Client: What is the target, and where does the binder sit?

Consultant: It is a D-aminoacyl-tRNA deacylase from Bacillota, an enzyme that removes D-amino acids from tRNA. The site takes in an exposed strand near its C-terminus, a neighbouring helix and a stretch of short helix and loop.

Client: The target's sequence is: MRAIVQRINSCVLSVDGKEVSRCGFGYLVLLGFTQGDTREKADYIVNRIVNMRIFRDGEGKLNLSLKEVGGQVMAVSNFTLYANPATGRRPDFSSALNHAEAKPLYDYTVNKFKELLGNVAQGAFGEHMHLETNLDGPVTVVFEK

The starting design, a 93-residue minibinder, is: GRPILNKLYVDPAGMVILVVDGRQAVFYLDKGDRILSVKISDSGKVVTLRLSSGVDHVVIFVEEDDDEDDIIKEVKDSGKTITVRAVIPPPNQ

Backbone model:
């Protein structure tokens, strides 16, 4: 299971030119699923993300977690996270779970974020999504379990 | 061994595929931003991207047994970062 965490000031998600979801200060979380992924792997990754200290404190040091700054989460599924590093410009997606297998794990993972944080902005699973970001930092953190 | 930049690809929408020592990251840049150069830490776990907007984008690979606080400290200390001169085509050339 892979998660990409980007610090954001804001993110707006649209499908077919229409806004579907919006998130303020916090994280954009991109979620990828592969064969052998479990709810326990999702629990591990969610807990690492929520407890990670990559927000600045009053002295400018990276010392605060998402919850300590009252940050929000937008969680989206992205099968590109399991694109194999193939030759050329075209990624190979054979390692990614199909939508039917990935959807239950995505929903479980979103629900774990909701349990810890309350409100969570979601993607449109299985849709062609456009994300307009205002990145903070920018800082990107990559998790794999 | 020394860290190896395996891949750096940016699509027209600003989505990046970055691979260092077989570790893959997929992430977004802000619209209109471009990657000018790449620095990779000695461990290969911290990658600094100099952006055309004038800021650095920091990418941190966290593995199962890693303490991410120690990796974040490595980013701040930066004296161990290996600079990789990337031949990176501009987005939408």

How do they meet?

Consultant: Every structure and outcome here is computed, so any statement about binding is a prediction rather than a measurement. Binder V58, I60 and V62 pair their backbone with the target's P138 to V142. Another part of the binder's sheet covers target T80 to P91, and its helix lies by target R48, M52 and L62.

Client: What does the binder swap F27→M do?

Consultant: It ranks about the same, so the starting design remains the current lead. Phenylalanine rests against target Q6 and T140, while methionine keeps only T140, and binder K7 picks up target P85. The ring appears dispensable.

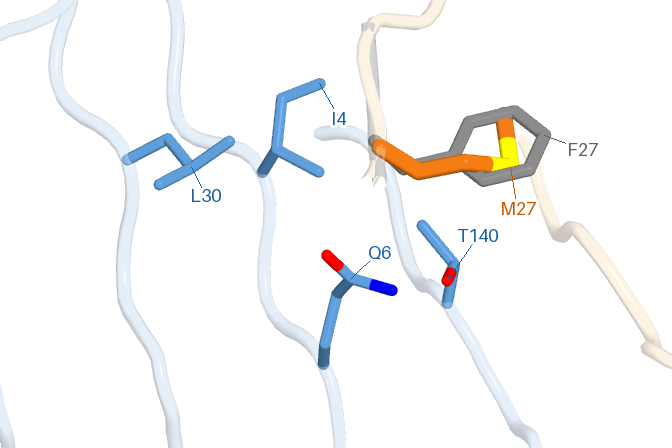
F27→M beside target I4, Q6, L30 and T140, with the old side chain gray, the new one orange and target residues blue. Here and below, any dashes link polar atoms that lie close in one sampled model; a bond that most other predictions lack is treated as absent in the text.

Client: And G44→A?

Consultant: This mutant ranks better and becomes the current lead. Neither residue keeps up any contact with the target from this binder loop, so contacts don't explain the gain. Alanine may stiffen the loop, but that is conjecture.

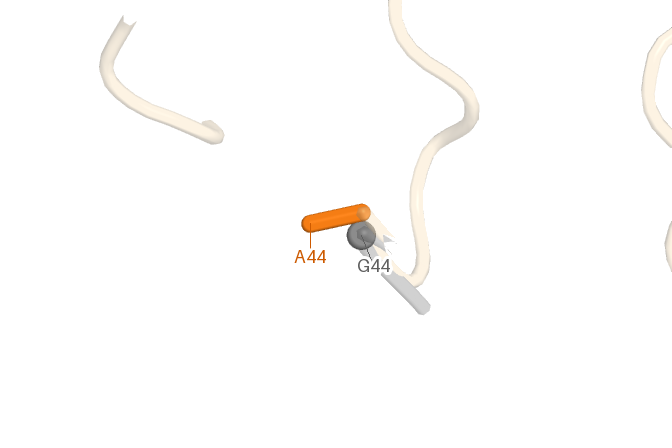
G44→A, with no target residue near enough to draw.

Client: What about I60→V, in the pairing strand?

Consultant: It is predicted to bind more tightly, and is carried forward with A44. The backbone hydrogen bonds to target T140 and V142 persist, though the shorter side chain loses target V141. Binder I71 now meets target M52 and F143, and binder E68 trades M52 for a salt bridge with R48, so the smaller residue may let the helix settle differently.

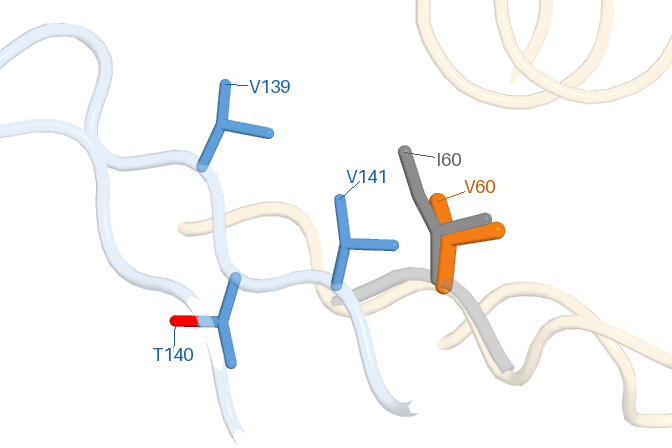
I60→V beside target V139, T140 and V141.

Client: How do K7→Y and V58→T fare together?

Consultant: The pair ranks worse than the current lead. Tyrosine still lies against target P85, and threonine keeps the backbone bonds to target P138 and T140. The losses are elsewhere: binder M15, I71 and K76 leave target T80, F143 and L62, respectively. Neither swap can be singled out.

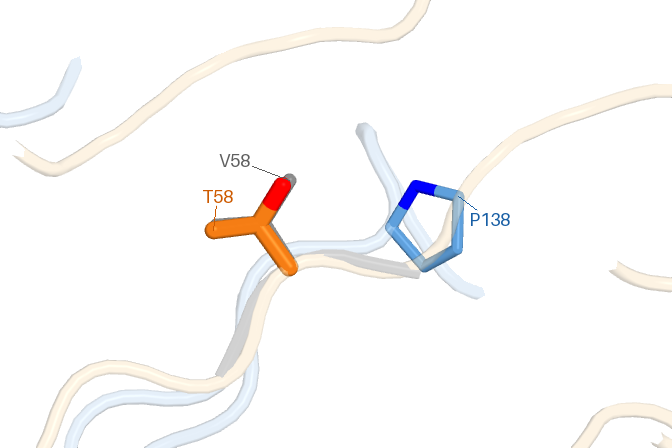
V58→T beside target P138.

Client: And V60→H?

Consultant: That ranks far worse, with no reliable placement of the binder. Valine and isoleucine both support the backbone pairing with target T140 and V142. A polar ring probably fits poorly in a spot that suits branched hydrocarbon side chains.

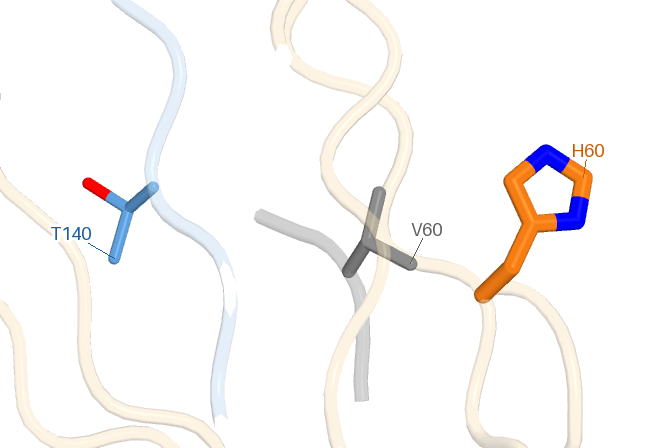
V60→H laid onto the earlier design's pose, beside target T140.

Client: What happens with V60→I plus I72→K?

Consultant: The ranking hardly moves, and the current lead stays. Position 60 keeps its backbone bonds. Binder I72 lies against target R53 and L62, whereas lysine keeps L62 and hydrogen-bonds to its backbone and to target N63. The binder shifts, losing salt bridges to target R48 and R53, so gains and losses may cancel.

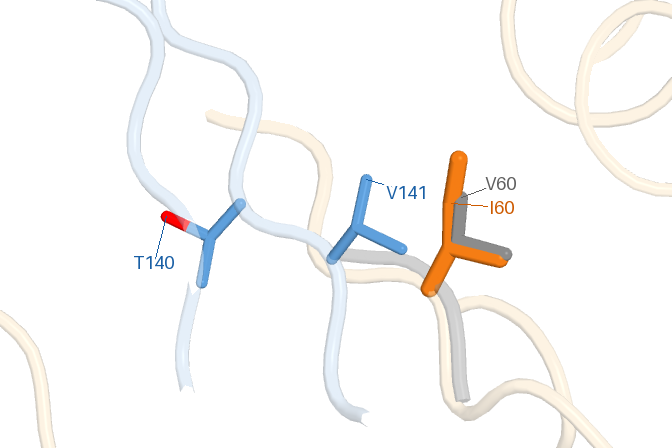
V60→I beside target T140 and V141.

Client: How about V62→A with E64→D?

Consultant: This mutant is predicted to bind more weakly. Alanine retains the backbone bond to target V142 and the contact with F143, but aspartate loses glutamate's salt bridge to target K145, and the pose moves. A shorter reach is a plausible cause, though the swaps aren't tested apart.

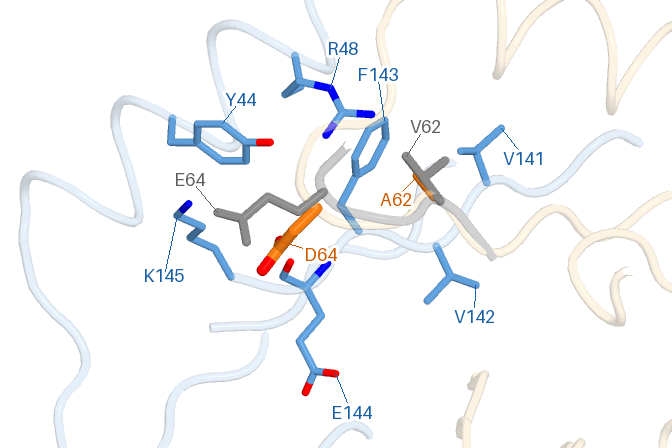
V62→A and E64→D beside target Y44, R48 and V141 to K145.

Client: And K7→R with V55→I?

Consultant: They rank level with the current lead and aren't kept. Arginine only grazes target P85, where lysine rests against it, and isoleucine covers target P138 as valine does. Binder V75 gains target I54, without evident benefit.

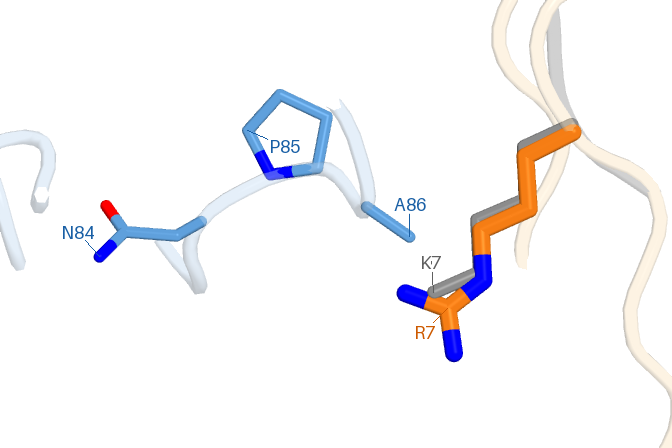
K7→R beside target N84, P85 and A86.

Client: What does F61→V do?

Consultant: It ranks far worse. Phenylalanine lies over target V142, which valine hardly reaches, and binder K7, Q24 and I71 lose contacts too. The large ring seems needed to cover this hydrophobic spot, and may help seat the rest of the binder.

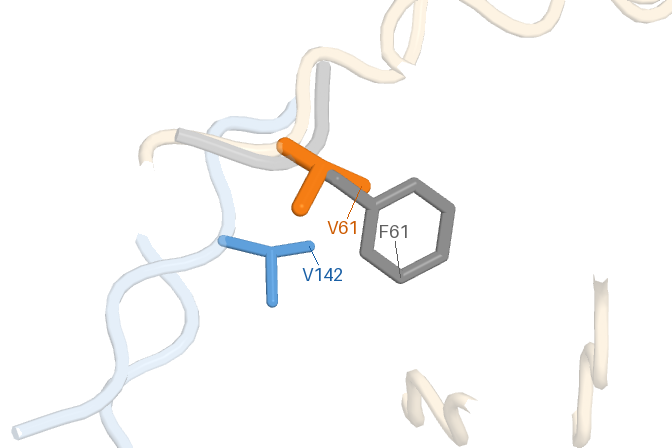
F61→V beside target V142.

Client: What about D30→A and F61→D?

Consultant: Together they rank far worse, and no dependable complex emerges. In the current lead, binder D30 hydrogen-bonds to target T133 and the L135 backbone, and F61 covers target V142. Losing that ring is already costly alone, so a charge there could suffice to explain this.

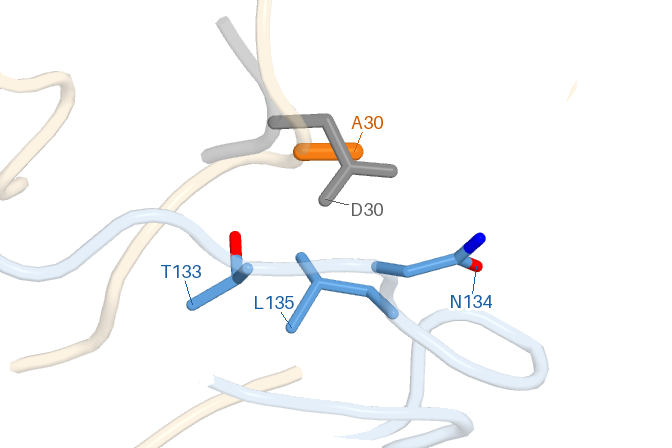
D30→A laid onto the earlier design's pose, beside target T133, N134 and L135.

Client: And D30→E with L51→V?

Consultant: This mutant also ranks far worse, with its position on the target uncertain. Glutamate lengthens the side chain facing target T133 to L135. Binder L51 only brushes target P138, but valine might disturb the binder's own sheet. The cause is unresolved.

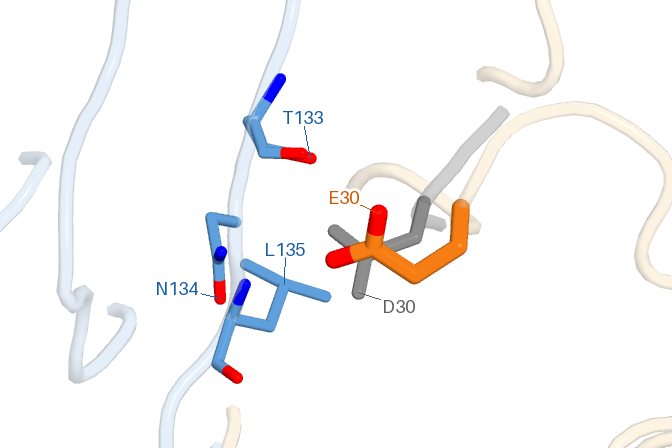
D30→E laid onto the earlier design's pose, beside target T133, N134 and L135.

Client: What does D30→F do alone?

Consultant: It ranks about the same, leaving the current lead in place. Phenylalanine gives up all of aspartate's contacts, but the binder shifts, bringing its Y9 and I17 onto target P91 and its V60 onto target V141. So D30 is replaceable, and its loss alone doesn't account for the previous two outcomes.

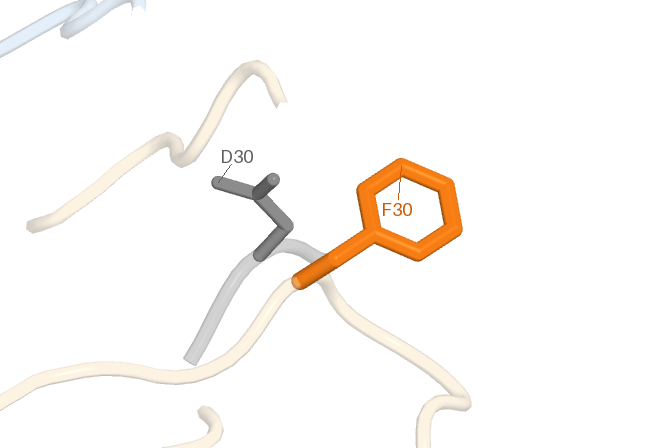
D30→F with the old binder laid onto the new pose, and no target residue near enough to draw.

Client: How do Y28→E and V58→Y fare?

Consultant: They rank far worse, and the binder has no convincing pose. Binder Y28 lies against target L30 and L131, greasy neighbours for a glutamate, while tyrosine at 58 could crowd the pairing with target P138 and T140. Either or both may be responsible.

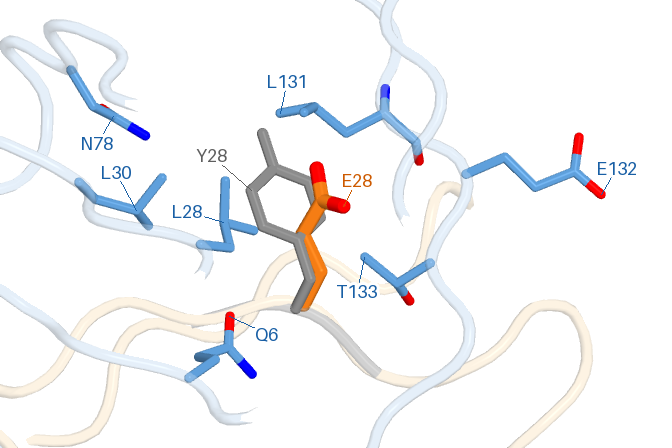
Y28→E laid onto the earlier design's pose, beside target Q6, L28, L30, N78 and L131 to T133.

Client: And Q24→M with E63→K?

Consultant: Weaker binding is predicted. Glutamine hydrogen-bonds to the backbone of target T80 and L81, whereas methionine merely leans on L81. Binder position 63 only skims target R48 either way, though lysine brings a like charge near it. Their shares can't be separated.

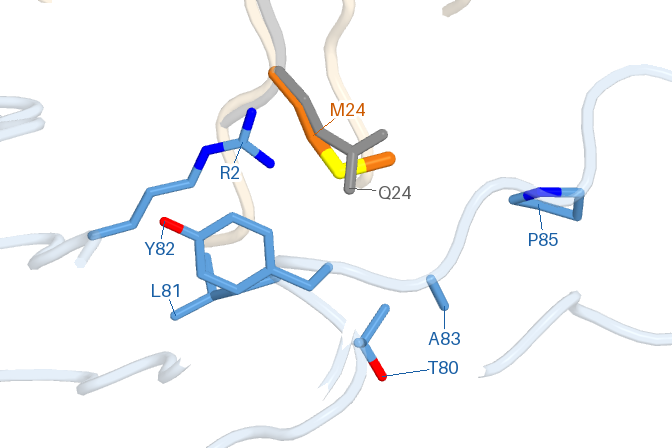
Q24→M beside target R2, T80 to A83, and P85.

Client: What about Q24→E?

Consultant: It ranks far worse. Glutamate gains a salt bridge with target R2 but loses the backbone bonds to T80 and L81, while binder M15 and I17 leave target T80 and binder K7 leaves P85. Glutamate cannot donate hydrogen bonds as the amide does, and its charge probably sits badly near backbone carbonyls.

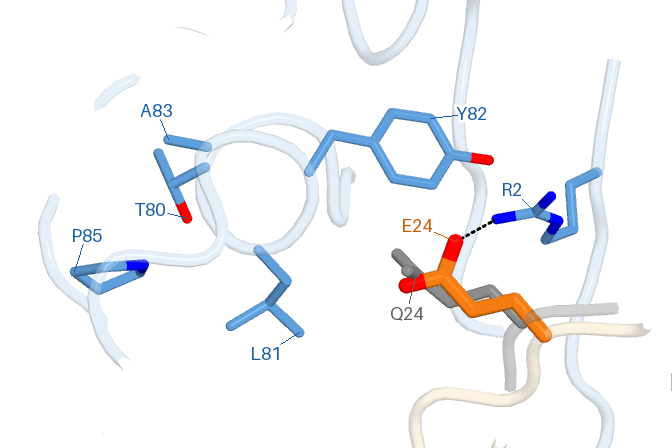
Q24→E beside target R2, T80 to A83, and P85.

Client: And I72→A with T81→S?

Consultant: This mutant ranks better and becomes the current lead. Alanine largely withdraws from target R53 and L62, while serine hydrogen-bonds to target N9, where threonine has no lasting contact. The binder shifts: its Y9 reaches target P91, and its I17 moves from target T80 to A83 and P85. The smaller side chains may permit that reseating, but neither earns the credit alone.

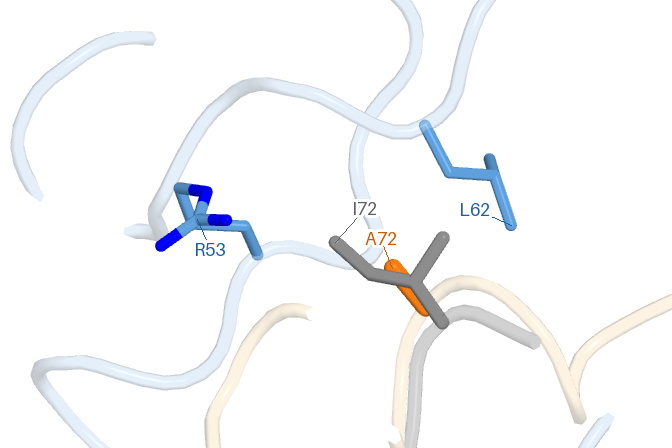
I72→A beside target R53 and L62.

Client: What does Q24→L do?

Consultant: The ranking is essentially unchanged, so glutamine stays. In this pose it hydrogen-bonds to the backbone of target L81 and A83, and leucine nestles against the same residues instead. Hydrophobic contact apparently can stand in for those bonds here.

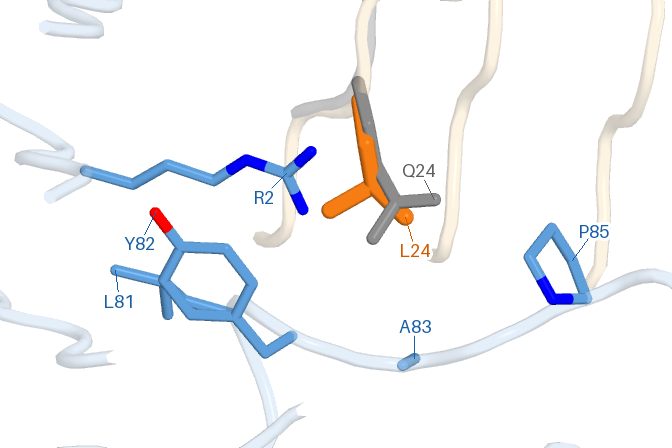
Q24→L beside target R2, L81 to A83, and P85.

Client: Which design comes out best overall?

Consultant: The one carrying G44→A, I60→V, I72→A and T81→S, which ranks far better than the start and has a confidently predicted interface. Its sequence is: GRPILNKLYVDPAGMVILVVDGRQAVFYLDKGDRILSVKISDSAKVVTLRLSSGVDHVVVFVEEDDDEDDIAKEVKDSGKSITVRAVIPPPNQ

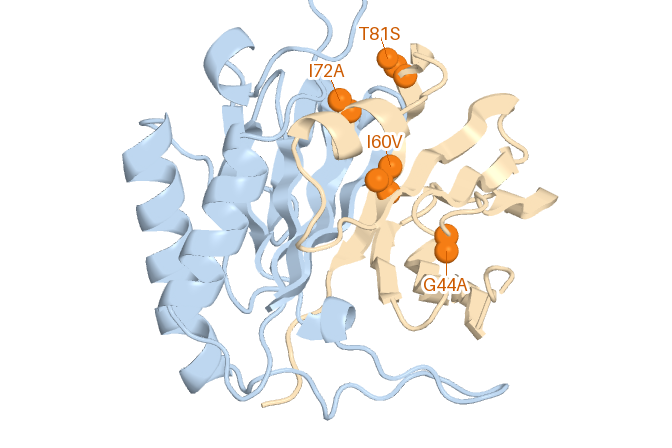
The final complex, with the target pale blue, the binder pale orange and side chains that differ from the start as orange spheres.

Client: So what does this target want from a binder?

Consultant: The predictions favor backbone pairing along its strands. Binder V58, V60 and V62 pair with target P138 to V142. In the final model, binder G79 to I88 also runs along target G137 to M129, although only position 81 is varied in that stretch.

For side chains, they favor a small branched hydrophobe at binder 60 and a large one, phenylalanine here, at 61 over target V142. Binder 24 suits a neutral residue against target L81 and A83: glutamine or, in the final pose, leucine. On evidence from paired swaps only, they favor alanine at 72 with serine at 81, and keeping Y28, V58, V62 and the E64 that reaches target K145. Alanine at 44 helps without touching the target, while 27 and 30 have some latitude.

The swaps to avoid are histidine at binder 60, a small side chain at 61 and a negative charge at 24, even when that charge gains a salt bridge.